# Mutations in a minibinder directed at proteasome assembly chaperone 3

Target, proteasome assembly chaperone 3 from Chlamydomonadales (possibly one domain of the protein): MEAAEAPGAPSGFPVRNRIFARLINGVTTNFVWNLYLDHLLLIITQIGTVGTVISARQDATFDGRTTFSTSVVLGKRDDPPLELAARQLVQALGELGHSKPITLCLGLRELTPPAVRELVAAVRQDNAWS

Starting design, a 67-residue minibinder: SYEEFKKFFTKVYEYVIKQAKTKEAKEQAKKDKADFLEFAKKNKDKPADELIKEYLKALQRKAELNQ

Predicted structure:
Amino acid sequence: MEAAEAPGAPSGFPVRNRIFARLINGVTTNFVWNLYLDHLLLIITQIGTVGTVISARQDATFDGRTTFSTSVVLGKRDDPPLELAARQLVQALGELGHSKPITLCLGLRELTPPAVRELVAAVRQDNAWS
Amino acid sequence: SYEEFKKFFTKVYEYVIKQAKTKEAKEQAKKDKADFLEFAKKNKDKPADELIKEYLKALQRKAELNQ
């Protein structure tokens, strides 16, 4: 006997959306957070670029450490600066307590180490979900 | 270009739909995809960089209305 399906999650459980802009390495950069019930979509884009889609999900931990595996879903695959940026963003999200699977859409023009640090800082600053 | 803009976000939403596990998350992502496609149709004559800005504005307005 299958369990009766409850009506879906409480009515009005929404995609939580947050959109803001920051200057990253002098370039206006837009951040879009779409928080689905079991998935985080984070779009980070600079004007004129749509970029690369990267999937990240939490690995099974093997010594109490949380790690994420990342993979390129769409776009240029062999791009070390982009892969570093994605890894650092995903690590920061994990440190902030985001454990859901993450889809990152990165449309960024220049990924120098200082720019990556600014991106991570912006993500940390906006993590106040009240 | 417009076609690249449209293809990119279409694939993003399709990927989220595939990866979401709950029916509620899948249905919301499908609605987001439909909203994006309607936006793209209405704005097909704009330059690609303006499309991104305008789409982000549309998302911001939607987020404010859903508060």

The site was a largely hydrophobic face of target strands, including Ile19, Tyr36, Leu41 and Val53, bordered by loops carrying Asp38 and Ile47. The binder met it with three helices and the loop joining the first two. All structures and binding outcomes described here were computed by structure prediction rather than measured. Each trial applied two binder mutations to the running best, initially the starting design, and was compared with it.

## Trial 1: K53E and L59I

In binder helix 3, Lys53 rested on target Ile47 and Leu59 on target Ile19. Together, K53E and L59I left predicted affinity essentially unchanged. Glu53 made no lasting target contact, while Ile59 kept Ile19 and added target Asn17. Binder Lys21 gained packing against target Asp38, and binder Thr22 lost target Leu37. The lysine's contact was probably dispensable, and isoleucine an adequate substitute for leucine.

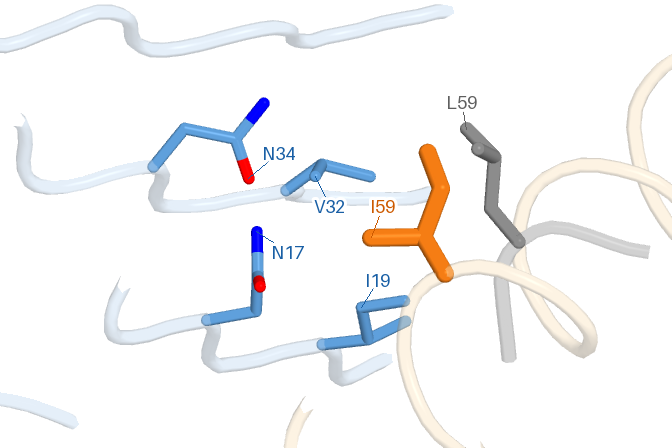
L59I beside target Asn17, Ile19, Val32 and Asn34, with the old side chain gray, the new one orange and target residues blue. Each close-up shows one of several predicted models, with close polar atoms joined by dashes; the text counts only contacts that most of the models share.

## Trial 2: F8I and T22D

F8I replaced a helix 1 ring lying on target Val50, Gly51, Val53 and Cys105. T22D altered a loop residue that touched target Leu37 and made a backbone hydrogen bond to target Asp38. The pair was predicted to diminish binding, and no reliable pose emerged. Isoleucine may have covered the hydrophobic patch less well than a flat ring, although the aspartate's effect could not be separated.

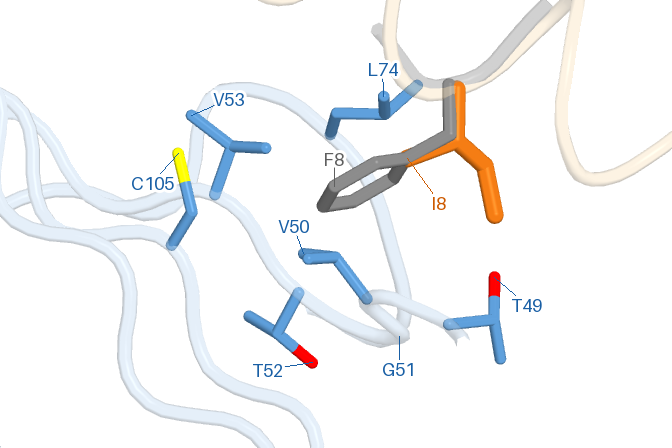
F8I against target residues including Val50, Gly51, Val53 and Cys105.

## Trial 3: A20S and Q28L

Binder loop residue Ala20 only grazed target Asp38, whereas Gln28 in helix 2 lay against target Val15 and Tyr36. The calculation was indifferent to A20S with Q28L. Ser20 brushed Asp38 and target His39, and Leu28 retained only Tyr36. Binder Ile52 picked up target Thr49, while Thr22 lost target Leu37. Added hydrophobicity at position 28 apparently brought no better fit.

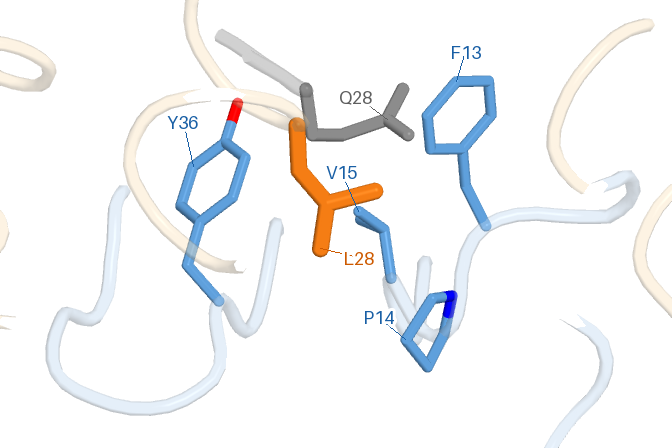
Q28L near target Phe13, Pro14, Val15 and Tyr36.

## Trial 4: T22G and L56F

T22G removed the threonine side chain beside target Leu37 and Asp38, and L56F enlarged a helix 3 residue touching target Asn30. Predicted affinity stayed about level. Phe56 extended to target Val32 and Thr45, but Gly22 lost the backbone hydrogen bond and scarcely reached Asp38. A gain and a loss may have cancelled, or both may have mattered little.

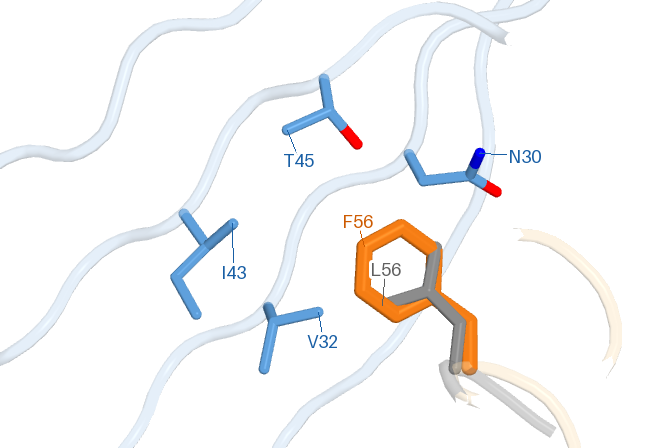
L56F among target Asn30, Val32, Ile43 and Thr45.

## Trial 5: V16N and E24A

Val16 in binder helix 1 sat on target Tyr36 and Leu41, and Glu24 in helix 2 touched target Phe13. V16N with E24A was disfavored by the calculation, which left the binder's placement uncertain. Burying a polar amide against hydrophobic side chains without hydrogen-bond partners is costly, making Asn16 the likelier cause, though it was not tested alone.

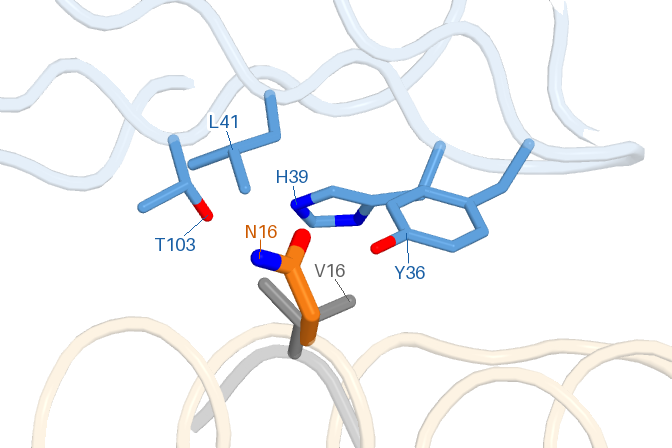
V16N near target Tyr36, His39, Leu41 and Thr103, with the variant superposed on the earlier design's pose.

## Trial 6: K30E and L56I

K30E reversed a helix 2 charge that had no persistent target contact, and L56I changed the branching of the leucine on target Asn30. No appreciable change in binding was predicted. Glu30 remained uninvolved and Ile56 still touched Asn30, so the interface probably presented much the same chemistry as before.

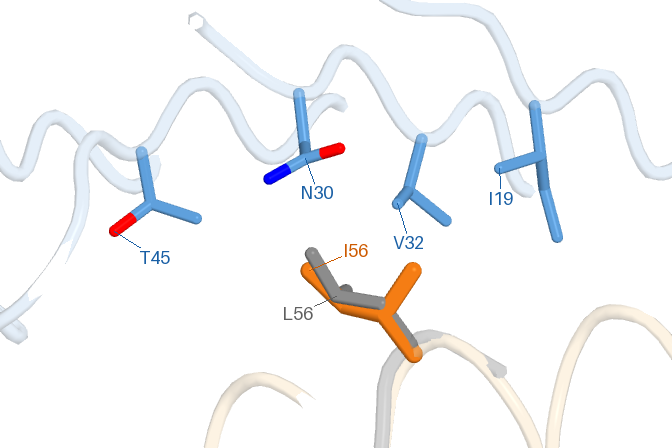
L56I beside target Ile19, Asn30, Val32 and Thr45.

## Trial 7: A29G and L59F

Binder Ala29, in helix 2, pressed against target Tyr36, and Leu59 against target Ile19. With A29G and L59F, predicted affinity decreased and the complex could not be modelled with confidence. Glycine removes a packing methyl group and tends to destabilize helices, while phenylalanine may have been too bulky where leucine and isoleucine fitted. Either could have been responsible.

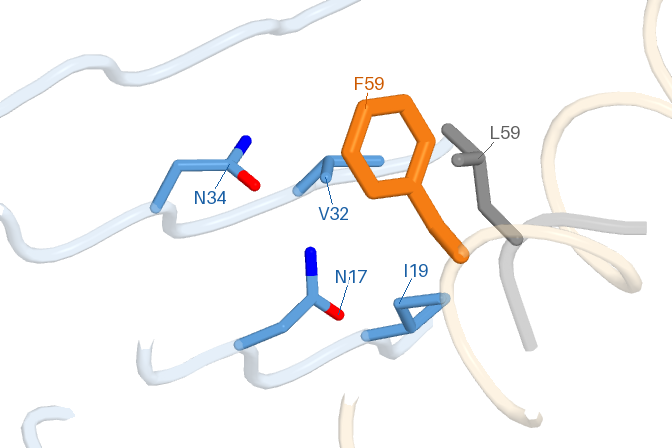
L59F near target Asn17, Ile19, Val32 and Asn34.

## Trial 8: D32N and A63E

D32N neutralized a helix 2 residue that both touched and hydrogen-bonded to target Tyr36. A63E placed a charge where a helix 3 alanine met target Asn17. The calculation disfavored the combination and gave no dependable binding geometry. Asparagine generally accepts a tyrosine's hydrogen bond more weakly than aspartate does, and glutamate may have crowded a space suited to alanine.

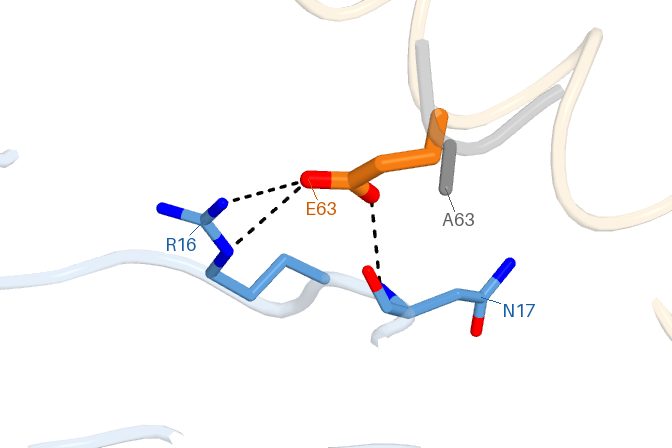
A63E next to target Arg16 and Asn17.

## Trial 9: Q19K and L56F

Gln19 in binder helix 1 lay just within reach of target His39, and Leu56 touched target Asn30. Q19K with L56F was predicted to have little effect on binding. Lys19 remained marginal, and Phe56 again spanned target Asn30, Val32 and Thr45. This second neutral result suggested that the ring's wider reach offered little benefit.

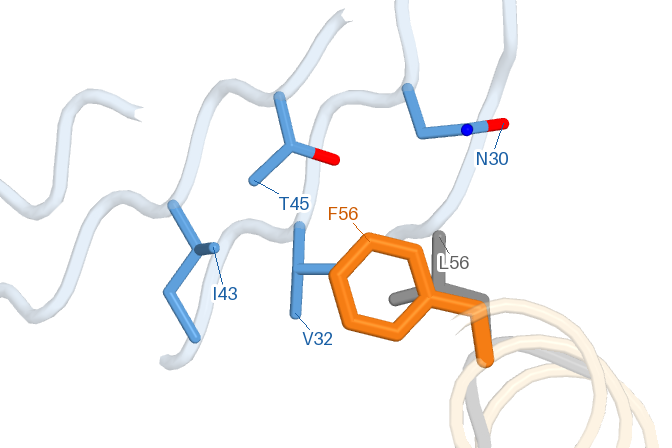
L56F with target Asn30, Val32, Ile43 and Thr45.

## Trial 10: Y13F and A29E

Y13F removed the hydroxyl from a helix 1 residue that skimmed target Asn34, Tyr36 and Leu41, while A29E replaced the alanine on Tyr36. Predicted affinity decreased, and no well-defined pose was obtained. A large charged side chain probably fitted poorly so close to the target's ring, but the missing hydroxyl may also have mattered.

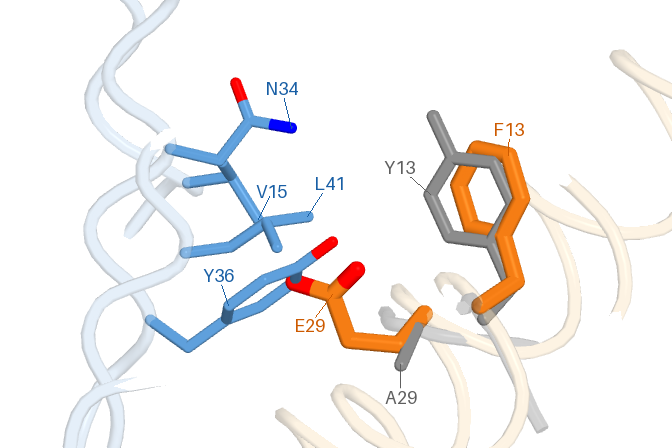
A29E and Y13F near target Val15, Asn34, Tyr36 and Leu41, with the variant overlaid on the earlier design's pose.

## Trial 11: F9Y and L56M

Phe9 in binder helix 1 made only glancing contact with target Ile43, and Leu56 rested on target Asn30. F9Y with L56M was predicted to boost binding greatly, and this design became the running best. Tyr9 settled onto Ile43, and Met56 touched both Asn30 and target Val32. Binder Phe8 also gained target Leu74, and Leu59 gained Val32.

Flexible methionine and the slightly longer tyrosine may have seated both helices more closely on the strands. Reaching Val32 from position 56 was unlikely to be the whole explanation, since phenylalanine had done so without benefit. Neither mutation could be credited alone.

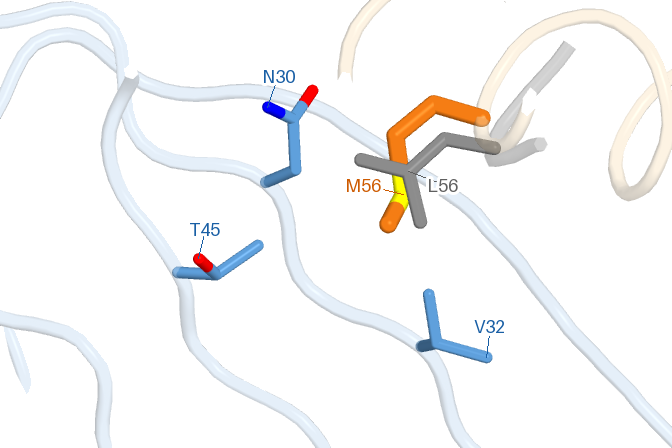
L56M against target Asn30, Val32 and Thr45.

## Trial 12: Y13S and A20N

Y13S removed the binder ring bordering target Asn34, Tyr36 and Leu41, and A20N enlarged the alanine near target Asp38. Predicted affinity decreased sharply, with no trustworthy placement of the binder. The light contacts of the original residues did not explain so large a loss. Tyr13 may have supported the binder's own fold.

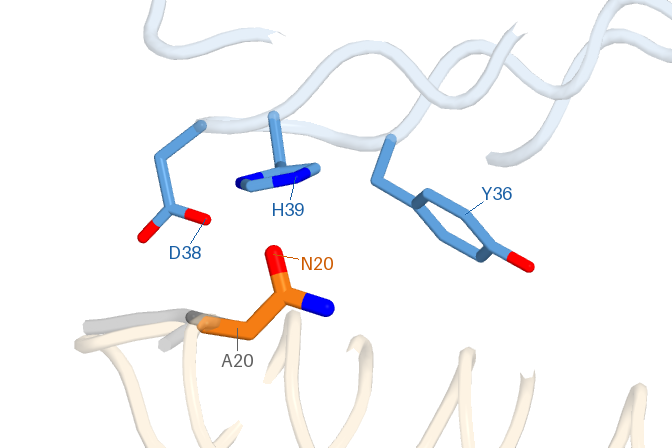
A20N beside target Tyr36, Asp38 and His39.

## Trial 13: E4M and F8L

In binder helix 1, Glu4 brushed target Val50, and Phe8 now covered target Gly51, Val53 and Leu74. E4M with F8L was strongly disfavored by the calculation. Met4 found no stable partner, and Leu8 only skirted target Thr49 and Gly51. A new hydrogen bond from binder Gln19 to target Arg57 did not compensate. As with isoleucine, an aliphatic side chain seemed unable to replace the ring's broad surface.

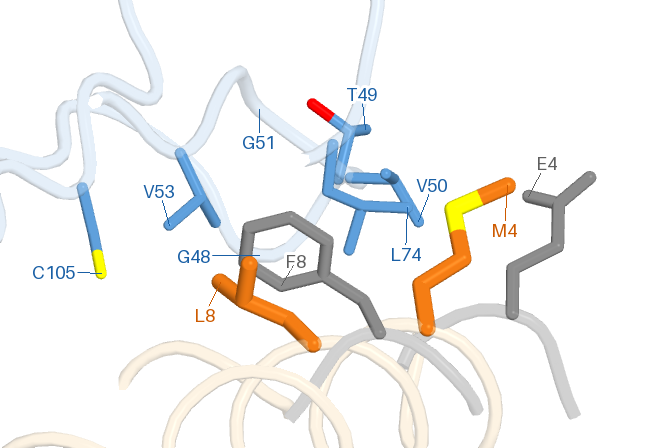
F8L and E4M near target residues including Thr49, Val50, Gly51, Val53 and Leu74.

## Trial 14: F8V and D32E

F8V shortened the side chain on target Gly51, Val53 and Leu74, and D32E lengthened the one hydrogen-bonded to target Tyr36. These mutations were predicted to diminish binding severely, and the pose was unresolved. Valine probably left the hydrophobic patch underfilled, consistent with the other Phe8 replacements. Glutamate's extra methylene may also have misaligned the hydrogen bond.

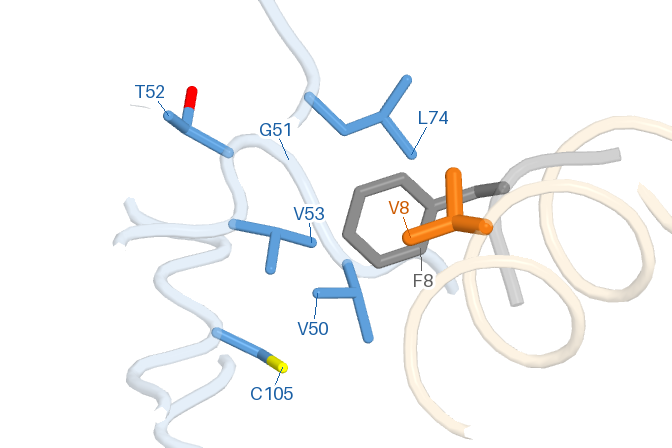
F8V facing target residues including Gly51, Val53, Leu74 and Cys105.

## Trial 15: A20I and T22D

In the binder loop, Ala20 hardly reached target Asp38. Thr22 by now touched target Leu37 and Asp38, hydrogen-bonding to the latter through both backbone and side chain. With A20I and T22D, predicted affinity increased, and the variant became the running best.

Ile20 nestled against target Tyr36 and His39, while Asp22 kept Leu37 and the backbone bond. Binder Gln19 gained contact with His39 and a hydrogen bond to target Arg57, and binder Asp32 kept only its hydrogen bond to Tyr36. Isoleucine plausibly filled space that alanine had left open, although its contribution was not isolated. The tolerance of Asp22 here also pointed to F8I as the liability in trial 2.

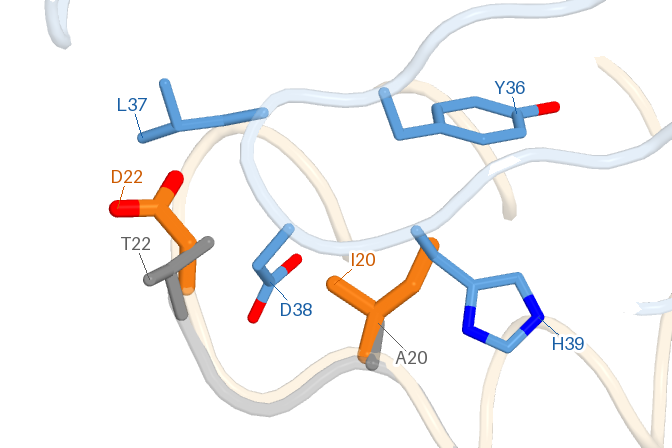
T22D and A20I alongside target Tyr36, Leu37, Asp38 and His39.

## Trial 16: I52D and Q67N

Ile52 in binder helix 3 leaned on target Ile47, whereas the terminal Gln67 had no consistent target contact. I52D with Q67N produced a large decrease in predicted affinity and no credible pose. The likelier cause was the carboxylate at position 52, which would be costly to bury against isoleucine and could also disturb packing between the binder's helices.

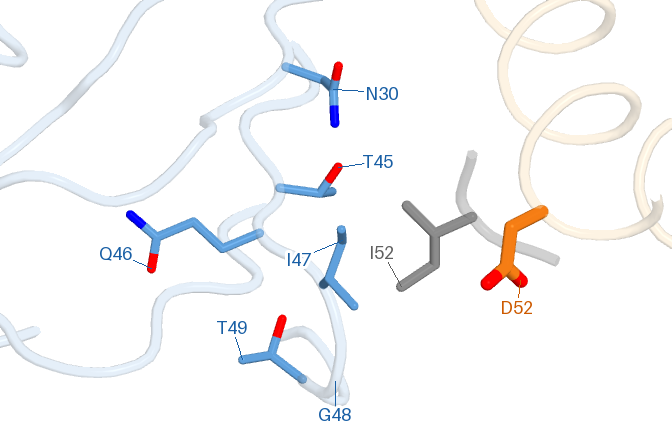
I52D near target Thr45, Ile47 and Thr49, with the variant placed on the earlier design's pose.

## Trial 17: A48L and K53R

In binder helix 3, Ala48 made no sustained target contact, and Lys53 now only grazed target Ile47. The calculation neither favored nor disfavored A48L with K53R, so the running best was retained. Leu48 reached target Gly48, and Arg53 stayed marginal. Binder Tyr13 gained target Leu41, and Val16 gained target His39. These additions apparently contributed little, and position 53 again appeared permissive.

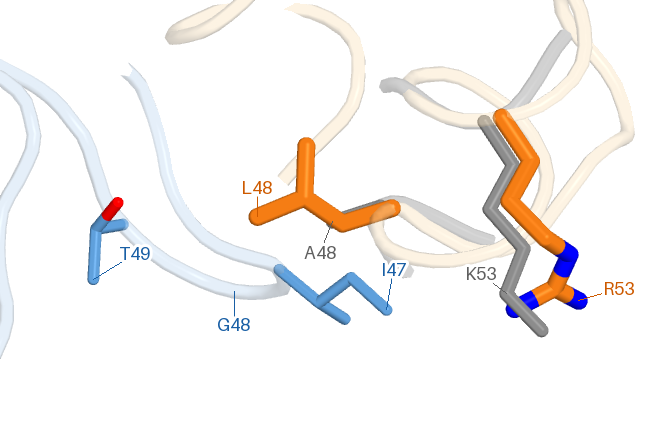
A48L and K53R beside target Ile47, Gly48 and Thr49.

## Trial 18: I20L and A25L

I20L changed the branching of the binder residue on target Tyr36 and His39. A25L enlarged a helix 2 alanine lying at the edge of target Tyr36, Leu37 and Asp38. The pair was predicted to diminish binding substantially.

Leu20 kept the same partners, Leu25 pressed on target Pro14, Leu37 and Asp38, and binder Met56 added target Thr45. However, binder Asp22 lost both Leu37 and its backbone bond to Asp38, and Ile52 lost target Ile47. The bulkier Leu25 may have wedged the loop away from the target, though a contribution from Leu20 could not be excluded.

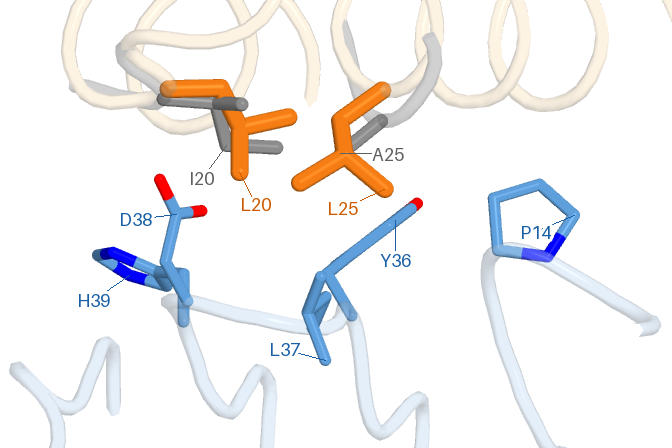
I20L and A25L among target Pro14, Tyr36, Leu37, Asp38 and His39.

## Final design

The best design overall came from trial 15 and carried F9Y, A20I, T22D and L56M. Its interface was modelled with confidence, and its predicted affinity was far higher than that of the starting design.

Final sequence: SYEEFKKFYTKVYEYVIKQIKDKEAKEQAKKDKADFLEFAKKNKDKPADELIKEYMKALQRKAELNQ

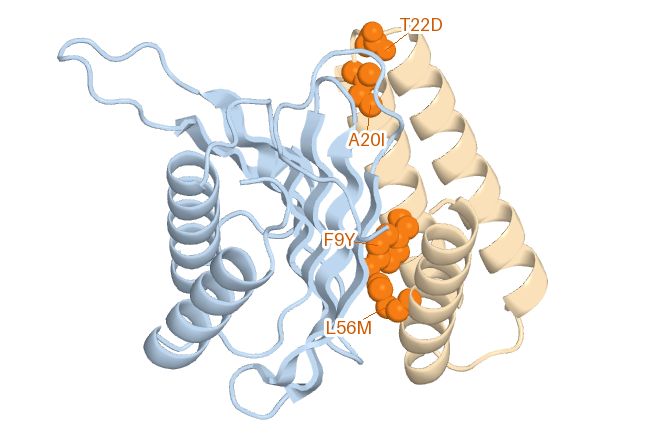
The final complex, with the target pale blue, the binder pale orange and side chains that differ from the start shown as orange spheres.

## What the predictions favored at this site

Because mutations came in pairs, these preferences were inferred. In binder helix 1, the predictions favored an aromatic Phe8 over target Gly51, Val53 and Leu74, Tyr9 on target Ile43, and hydrophobic Val16 on target Tyr36 and Leu41, with Tyr13 retained nearby. Binder Val12 on target Leu41 and Cys105, and binder Tyr15 hydrogen-bonded to target Ser55, were part of the interface but went untested.

Around target Tyr36, the favored binder residues were a hydrophobic Ile20, small alanines at positions 25 and 29, and Asp32 as a hydrogen-bond partner. Binder Lys21 and Asp22 held target Asp38 through backbone hydrogen bonds. Helix 3 was best served by moderately sized nonpolar side chains: Ile52 on target Ile47, Met56 on target Asn30 and Val32, and leucine or isoleucine at position 59 on target Ile19.

The predictions argued against aliphatic replacements for Phe8, polar or charged groups at binder positions 16 and 52, and added bulk at positions 25, 29, 59 and 63. Charge changes at peripheral binder positions 30 and 53 made little predicted difference, and extra contacts did not by themselves raise predicted affinity.